# Shaping a Minibinder for the Enamine Deaminase RidA

The target was RidA, an enamine deaminase of the YjgF/YER057c/UK114 family from Alphaproteobacteria.

Target sequence: MSKPSKEFINPTTLIAPAAAVYSHIAKVRRGTIVYISGQVPSDASGKIIGEGEFEAQVEQVFANLKIAVEAAGGVMADIVKLNYFLAAEVDQVDVPKMRPIRDRYLNVAKPPASTFVVVSRLMRPGWLIEIEAVAAIDD

Starting minibinder, 77 residues: SDEEEIEIRRQILLFTVRQQKEMLQLFYEKGAATEEMKNAREELKEAEKILQGKPTKEELDKIYKIASEAGGLMPTH

The two are predicted to dock like this:
Amino acid sequence: MSKPSKEFINPTTLIAPAAAVYSHIAKVRRGTIVYISGQVPSDASGKIIGEGEFEAQVEQVFANLKIAVEAAGGVMADIVKLNYFLAAEVDQVDVPKMRPIRDRYLNVAKPPASTFVVVSRLMRPGWLIEIEAVAAIDD
Amino acid sequence: SDEEEIEIRRQILLFTVRQQKEMLQLFYEKGAATEEMKNAREELKEAEKILQGKPTKEELDKIYKIASEAGGLMPTH
């Protein structure tokens, strides 16, 4: 096989992507496609972790994404798309505090494609962020 | 053509740089701007001046990197 299984593409005819945060395009040529349901800041018992604490909730959600992708036989670097759902009560100036946490879980040199939206609320009171993912596992 | 591509890139970057300056102003007004954000805002001001003229391809490449790095400091995307 002469081409890589994954390619991340940022055409200059689109806006410059946020460095280390996302790529415009994640092109997958082969491998197993894994859809990961939205992860919430709860532990395995359903208890909210980090209630009222945005950074703690971000950490828990990324830890849960890691658990999910590993259960599917992959690693965090196999994630090619993230969709972020942020609760409206989170102060916009606090959102950048997510970056040092996210950087520990993702490949900052080739970040996944992403969507980031603010919603009026998440399904359970106290959840500040939910993240769903798609991974491609080249096996 | 090369000239058409340069003009398209200029327009996209000019829009981006202006939006980034507005977002950084919000952080400034709320007392939440970091030193990195203040430095990025100054780079974006200089980038805007270049984009309002006739930038070279090399200038566009440099400004693309400036805009990409500034975007990494903000609640974008």

All structures and changes in binding described here were computed from predicted complexes rather than measured.

The site on the target comprised a loop region from Asn10 to Tyr22, a largely helical stretch from Asp91 to Arg102, and strand residues including Tyr84, Ser114 and Phe116. The binder met it with helix 1, the loop after it, helix 3 and the C-terminal tail. Each trial mutated the best binder so far, called the reference.

## 1. Glycine 72 to leucine

The binder's Gly72, in helix 3, hydrogen-bonded through its backbone to target Arg99. In simulations of the complex, the leucine variant was predicted to bind less favorably than the starting design, which remained the reference.

Leucine kept that bond and reached target Ala19 and Val21. In the binder's tail, His77 gained contacts, but Pro75 lost its hold on target Val95 and Pro96. The added bulk may have displaced the tail.

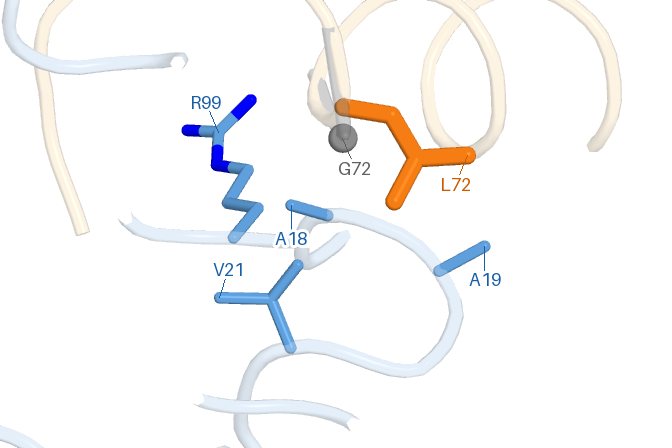
Glycine 72 to leucine, with the old residue in gray, the new one in orange, and target Ala18, Ala19, Val21 and Arg99 in blue. Here and below, any dashes link polar atoms that lie close in one sampled model; the text follows the consensus of the predictions, so the two can differ.

## 2. Alanine 32 to valine, proline 75 to phenylalanine, threonine 76 to aspartate

The binder's loop residue Ala32 touched target Val93. In the tail, Pro75 lay against target Val95 and Pro96, while Thr76 grazed target Ala18. The modeled complex suggested that these mutations tightened binding, and the variant became the reference.

Phe75 nestled among target Val21, Tyr84, Val95, Met98, Arg99, Arg102 and Phe116, and binder His77 also reached target Phe116. Contacts at positions 32 and 76 changed little. An aromatic ring filling a largely nonpolar pocket was the likeliest explanation, although no trial isolated it.

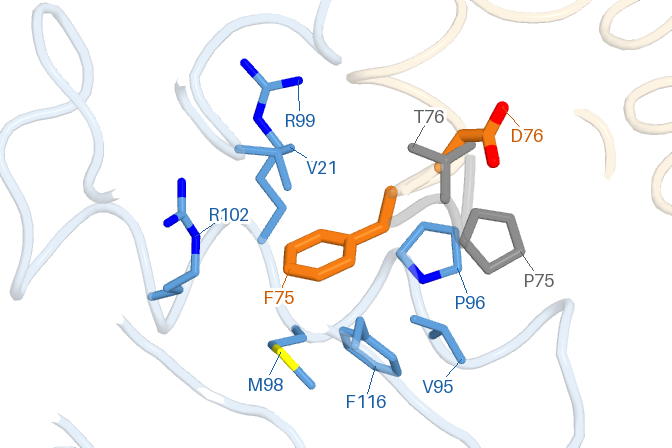
Proline 75 to phenylalanine and threonine 76 to aspartate, with target residues including Val21, Met98 and Phe116.

## 3. Arginine 9 to serine, phenylalanine 27 to leucine, glutamate 69 to glutamine, leucine 73 to isoleucine

In binder helix 1, Arg9 rested on target Thr12, and Phe27 on target Val93 and Pro96. In helix 3, Glu69 brushed target Ala19, and Leu73 brushed target Pro96 and Arg99. Benchmarked against the reference, the variant ranked far lower for predicted binding and was dropped.

It could not be placed reliably on the target, so its contacts were unknown. Shrinking two packing residues together may have been too costly.

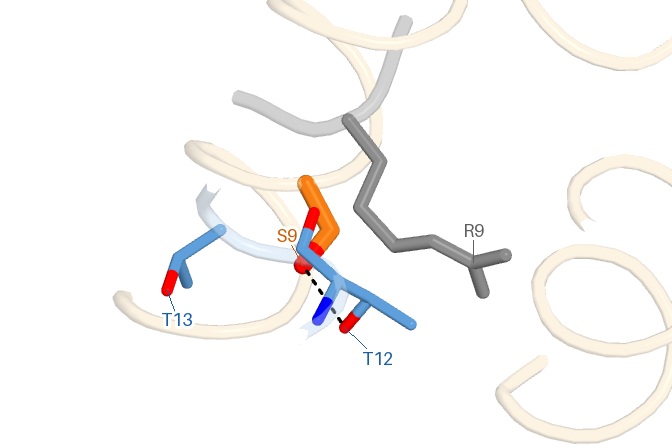
Arginine 9 to serine, with target Thr12 and Thr13.

## 4. Arginine 9 to leucine, glutamate 69 to methionine, phenylalanine 75 to valine

The binder's Arg9 touched target Thr12, Glu69 skimmed target Ala19, and Phe75 occupied the pocket. In this variant, predicted recognition of the target was far poorer, and the reference stood.

No dependable bound arrangement emerged. Valine was probably too short to fill the pocket, though the other mutations could have contributed.

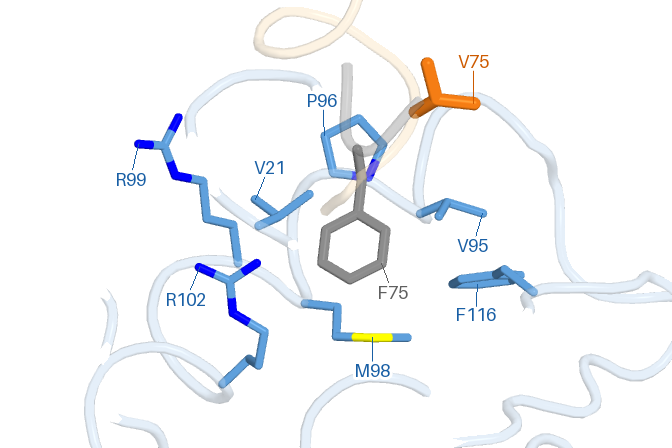
Phenylalanine 75 to valine, with target residues including Val21, Val95 and Phe116.

## 5. Threonine 16 to arginine

Thr16, in binder helix 1, only just reached target Ile15. This mutation could be thought of as a predicted upgrade to binding, and it was carried forward.

Arg16 lay against target Ile15 and hydrogen-bonded to the backbone of target Ala16. Arginine probably suited this loop because its long hydrocarbon stem could cover a nonpolar side chain while its tip reached an exposed carbonyl.

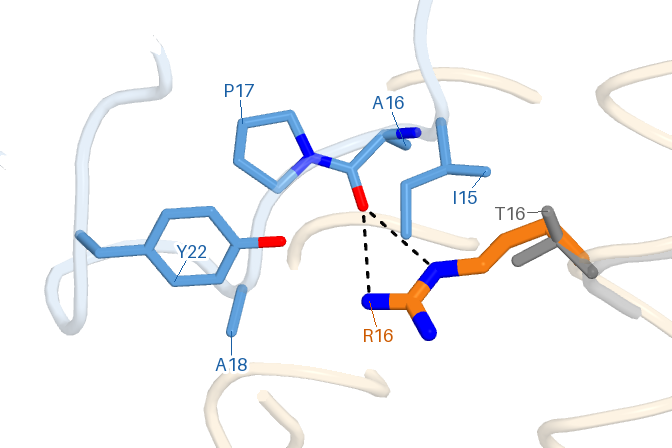
Threonine 16 to arginine, with target Ile15, Ala16, Pro17, Ala18 and Tyr22.

## 6. Leucine 73 to arginine, phenylalanine 75 to tyrosine, histidine 77 to tyrosine

The binder's Leu73 grazed target Pro96 and Arg99, and Phe75 filled the pocket. Its terminal His77 touched target Tyr22 and Ser114, bonding to the latter's backbone. In this model, the mutations appeared to leave binding about the same, and they were not kept.

Tyr75 stayed in the pocket, losing target Tyr84 but hydrogen-bonding to target Arg102. Tyr77 bonded to target Tyr22 and Ser114, while Arg73 remained peripheral. Both tail positions seemed to tolerate another aromatic ring.

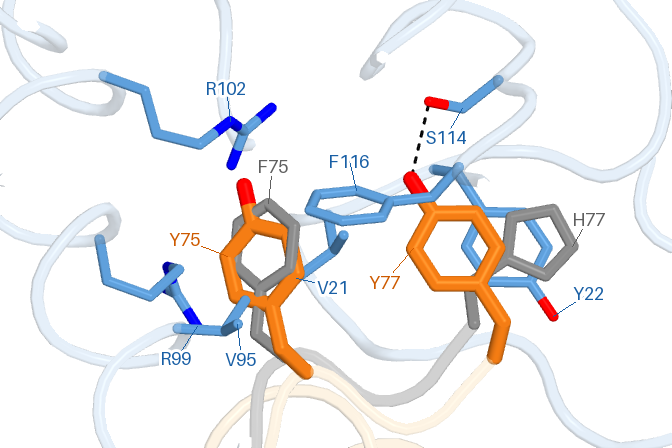
Phenylalanine 75 and histidine 77 to tyrosine, with target residues including Tyr22, Arg102 and Ser114.

## 7. Isoleucine 12 to valine, phenylalanine 27 to isoleucine, glycine 71 to phenylalanine

In binder helix 1, Ile12 contacted target Thr13 and Ile15, and Phe27 covered target Val93 and Pro96. Gly71, in helix 3, grazed target Ala18. In simulations, the variant was predicted to bind far less favorably than the reference, and it was discarded.

The binder shifted. Phe71 met target Pro17, Ala18 and Tyr22, but Val12 and Ile27 made no lasting contact, Arg16 lost its hydrogen bond, and Leu26 left target Gln92 and Val93. Smaller side chains on one helix and new bulk on the other may have tipped helix 1 away.

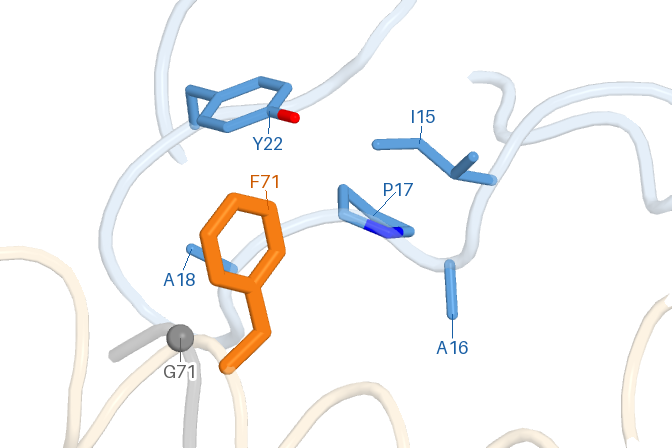
Glycine 71 to phenylalanine, with target residues including Pro17, Ala18 and Tyr22.

## 8. Tyrosine 64 to valine, serine 68 to methionine, phenylalanine 75 to leucine, aspartate 76 to tyrosine

In binder helix 3, Tyr64 leaned on target Thr12, Ala16 and Pro17, and Ser68 hydrogen-bonded to the backbone of target Pro17 and Ala19. Phe75 held the pocket, while Asp76 brushed target Ala18 and Tyr22. Modeling suggested that the mutations greatly loosened binding, so the reference stayed.

The binder's position was too uncertain to interpret. Losing two rings and the serine hydroxyl plausibly removed several supports at once.

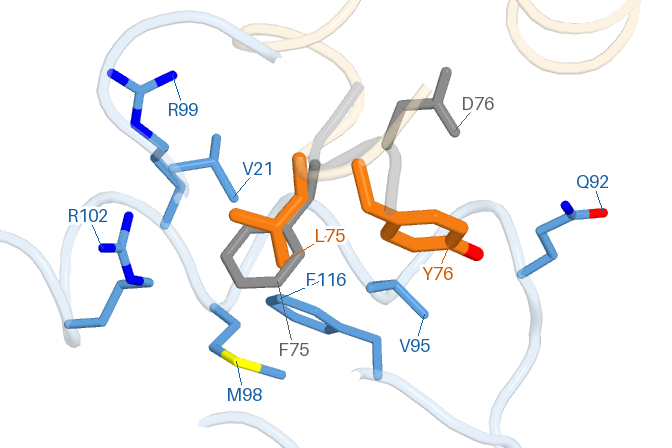
Phenylalanine 75 to leucine and aspartate 76 to tyrosine, with target residues including Val21, Gln92 and Phe116.

## 9. Glutamine 20 to asparagine

Gln20, in binder helix 1, had no consistent contact with the target. Set against the reference, the variant ranked about equally for predicted binding and was not adopted.

Asn20 also stayed clear of the target, so shortening the amide side chain presumably mattered little.

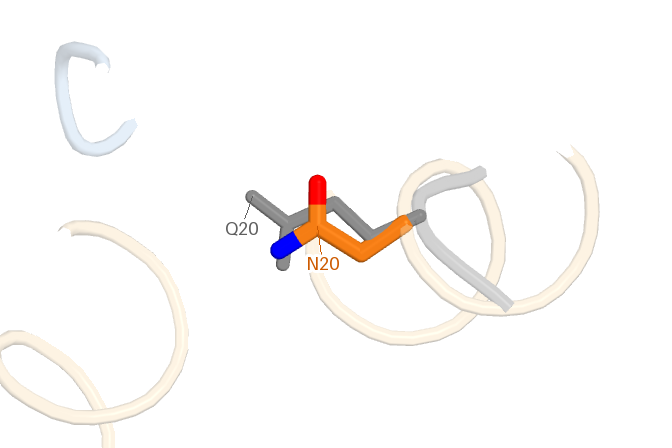
Glutamine 20 to asparagine, with no target residue close enough to draw.

## 10. Lysine 21 to leucine

The binder's neighboring Lys21 likewise lacked a stable partner on the target. In the leucine variant, predicted recognition was intact but no better, leaving the reference unchanged.

Leu21 found no partner either, which suggested that the charge here was dispensable.

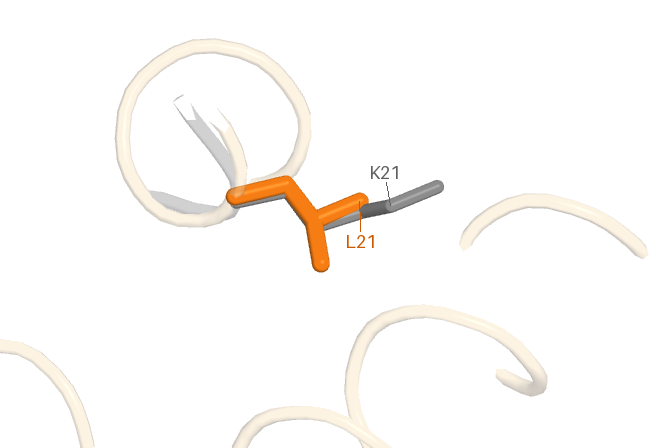
Lysine 21 to leucine, with no target residue near enough to show.

## 11. Isoleucine 12 to methionine

The binder's Ile12 sat against target Thr13 and Ile15. This mutation amounted to a predicted downgrade to binding and was set aside.

Met12 kept target Thr13 but traded target Ile15 for Leu14. Both side chains were hydrophobic, so shape probably mattered: branched isoleucine may have fitted the loop better than flexible methionine.

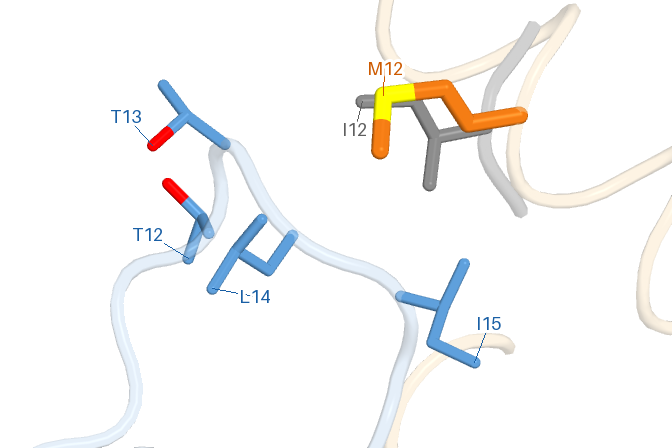
Isoleucine 12 to methionine, with target Thr12, Thr13, Leu14 and Ile15.

## 12. Leucine 26 to phenylalanine, phenylalanine 27 to leucine, glutamate 69 to aspartate, aspartate 76 to serine

In binder helix 1, Leu26 touched target Gln92 and Val93, and Phe27 touched target Val93 and Pro96. The binder's Glu69 and Asp76 only skirted the target loop. In this model, the mutations appeared to leave the binder worse at binding, and none was kept.

Phe26 and Leu27 reached only target Val93. Binder Lys30 lost its salt bridge to target Asp91, and His77 its bond to the backbone of target Ser114. Swapping the two hydrophobic residues may have spoiled the fit against the target helix.

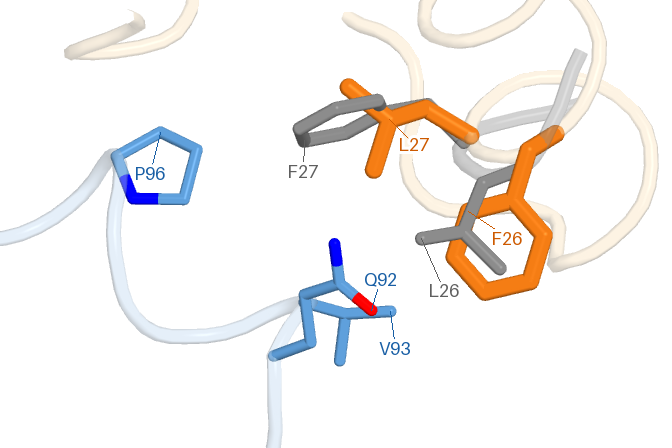
Leucine 26 to phenylalanine and phenylalanine 27 to leucine, with target Gln92, Val93 and Pro96.

## 13. Leucine 26 to asparagine, alanine 67 to leucine, phenylalanine 75 to glutamine, aspartate 76 to serine

The binder's Leu26 rested on target Gln92 and Val93, and Phe75 sat in the pocket. Its Ala67, in helix 3, and Asp76 lightly touched the target loop. In simulations, the variant's computed binding was far less favorable, and the reference was retained.

Gln75 hydrogen-bonded to target Arg102 but no longer reached target Val21, Tyr84, Met98 or Phe116. Asn26 merely grazed target Val93, and binder Arg16 and His77 lost their bonds to the target backbone. Polar amides were probably poor substitutes for nonpolar packing.

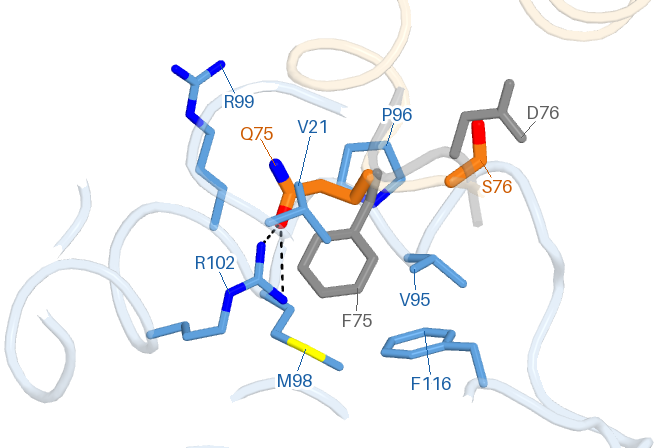
Phenylalanine 75 to glutamine and aspartate 76 to serine, with target residues including Val95, Arg99 and Arg102.

## 14. Leucine 13 to glutamine, valine 17 to alanine, glutamine 20 to asparagine, lysine 21 to leucine

None of these residues in binder helix 1 touched the target persistently. The modeled complex suggested that together the mutations tightened binding, and all four entered the reference.

The new residues made no lasting contacts either, so contacts did not explain the gain. The mutations at 20 and 21 had each been neutral alone, which pointed to positions 13 and 17 or to a combined effect.

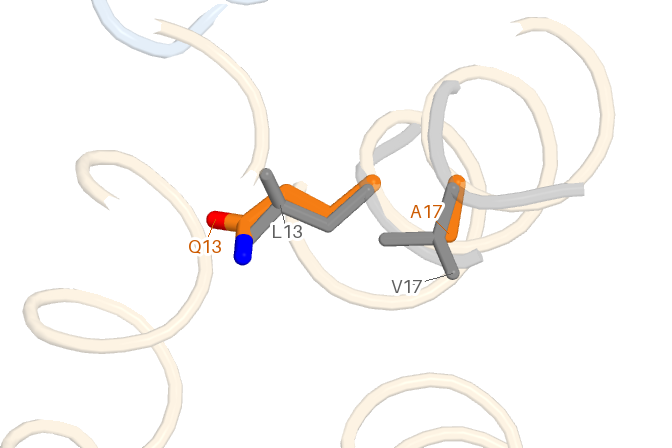
Leucine 13 to glutamine and valine 17 to alanine, with no target residue close enough to draw.

## 15. Tyrosine 64 to phenylalanine, aspartate 76 to isoleucine, histidine 77 to glutamate

The binder's Tyr64 contacted target Thr12 and Ala16, and Asp76 brushed target Ala18 and Tyr22. His77 lay against target Tyr22, Ser114 and Phe116, hydrogen-bonding to the serine. Benchmarked against the reference, the variant ranked lower for predicted binding and was dropped.

Phe64 preserved the packing and Ile76 stayed marginal. Glu77 touched target Phe116 and bonded to its backbone but lost target Tyr22 and Ser114, while binder Phe75 lost target Tyr84. Removing the histidine ring was the likeliest cause, though it was not tested alone.

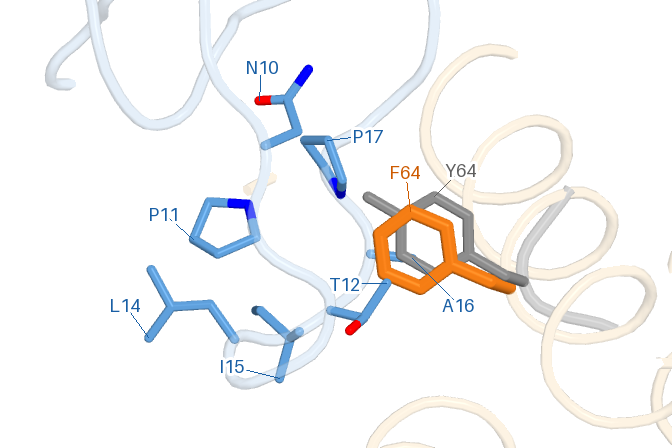
Tyrosine 64 to phenylalanine, with target residues including Thr12, Ala16 and Pro17.

## 16. Arginine 16 to isoleucine, glycine 72 to glutamate, leucine 73 to isoleucine, aspartate 76 to threonine

The binder's Arg16 engaged target Ile15 and Ala16, and its Gly72 backbone bonded to target Arg99. Its Leu73 and Asp76 made only glancing contacts. In this variant, predicted recognition was far poorer, so the reference stood.

Binder Glu72 and Glu36 both formed salt bridges to target Arg99. However, Ile16 lacked arginine's hydrogen bond, binder Met23 left target Gln92, and Phe75 lost target Tyr84. The new charge pairs apparently could not repay these losses or possible crowding at position 72.

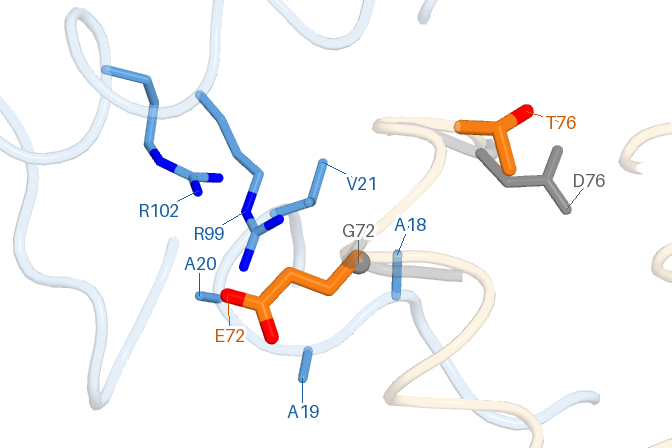
Glycine 72 to glutamate and aspartate 76 to threonine, with target residues including Ala19, Val21 and Arg99.

## 17. Serine 68 to phenylalanine, glycine 72 to phenylalanine, aspartate 76 to valine

The binder's Ser68 bonded to target Pro17 and Ala19, Gly72 bonded to target Arg99, and Asp76 skimmed target Ala18 and Tyr22. The set could be thought of as a large predicted downgrade to binding, and it was not kept.

No trustworthy placement emerged. Two large rings probably kept helix 3 from approaching the target closely.

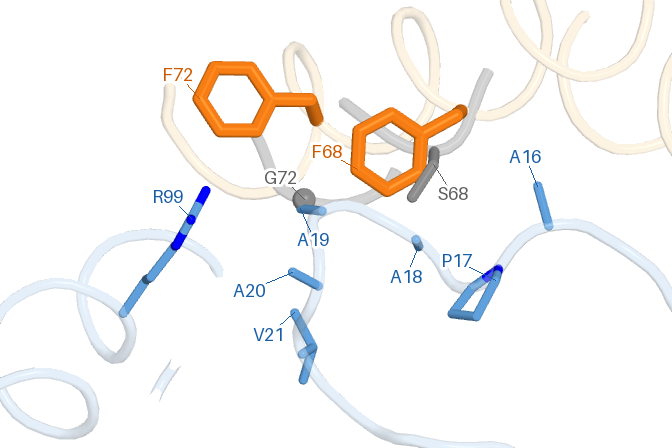
Serine 68 and glycine 72 to phenylalanine, with target residues including Pro17, Ala19 and Arg99.

## What the predictions favored

The best design came from trial 14 and was predicted to bind far better than the start. It carried the mutations of trials 2, 5 and 14: Gln13, Arg16, Ala17, Asn20, Leu21, Val32, Phe75 and Asp76.

Final sequence: SDEEEIEIRRQIQLFRARQNLEMLQLFYEKGVATEEMKNAREELKEAEKILQGKPTKEELDKIYKIASEAGGLMFDH

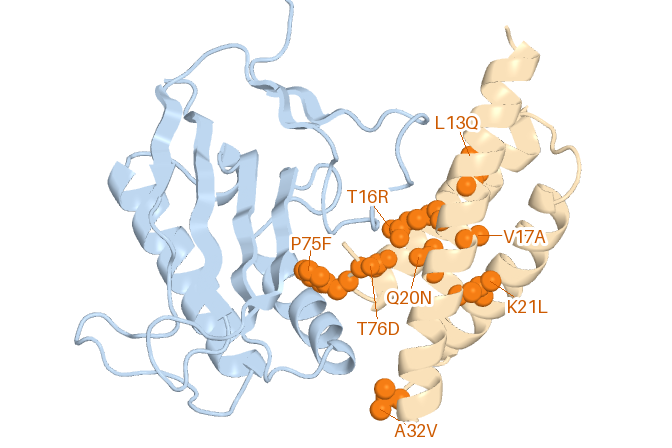
The final complex, with the target in pale blue, the binder in pale orange, and side chains that differ from the start as orange spheres.

In the binder's tail, the predictions favored aromatic rings: phenylalanine or tyrosine at 75 for the pocket around target Val21, Met98 and Phe116, and histidine or tyrosine at 77 beside target Tyr22 and Ser114. Along the target loop, they favored the binder's branched Ile12, hydrogen-bonding Arg16, a ring at 64 and small, polar Ser68, with Arg9 left in place. Against the target helix, they favored binder Leu26 and Phe27 for packing, and Lys30 opposite target Asp91.

The predictions disfavored methionine at binder position 12 and leucine at 72. With less certainty, because the mutations came in groups, they also argued against bulk at 68, 71 and 72, smaller side chains at 27, and nonaromatic residues at 75 or 77.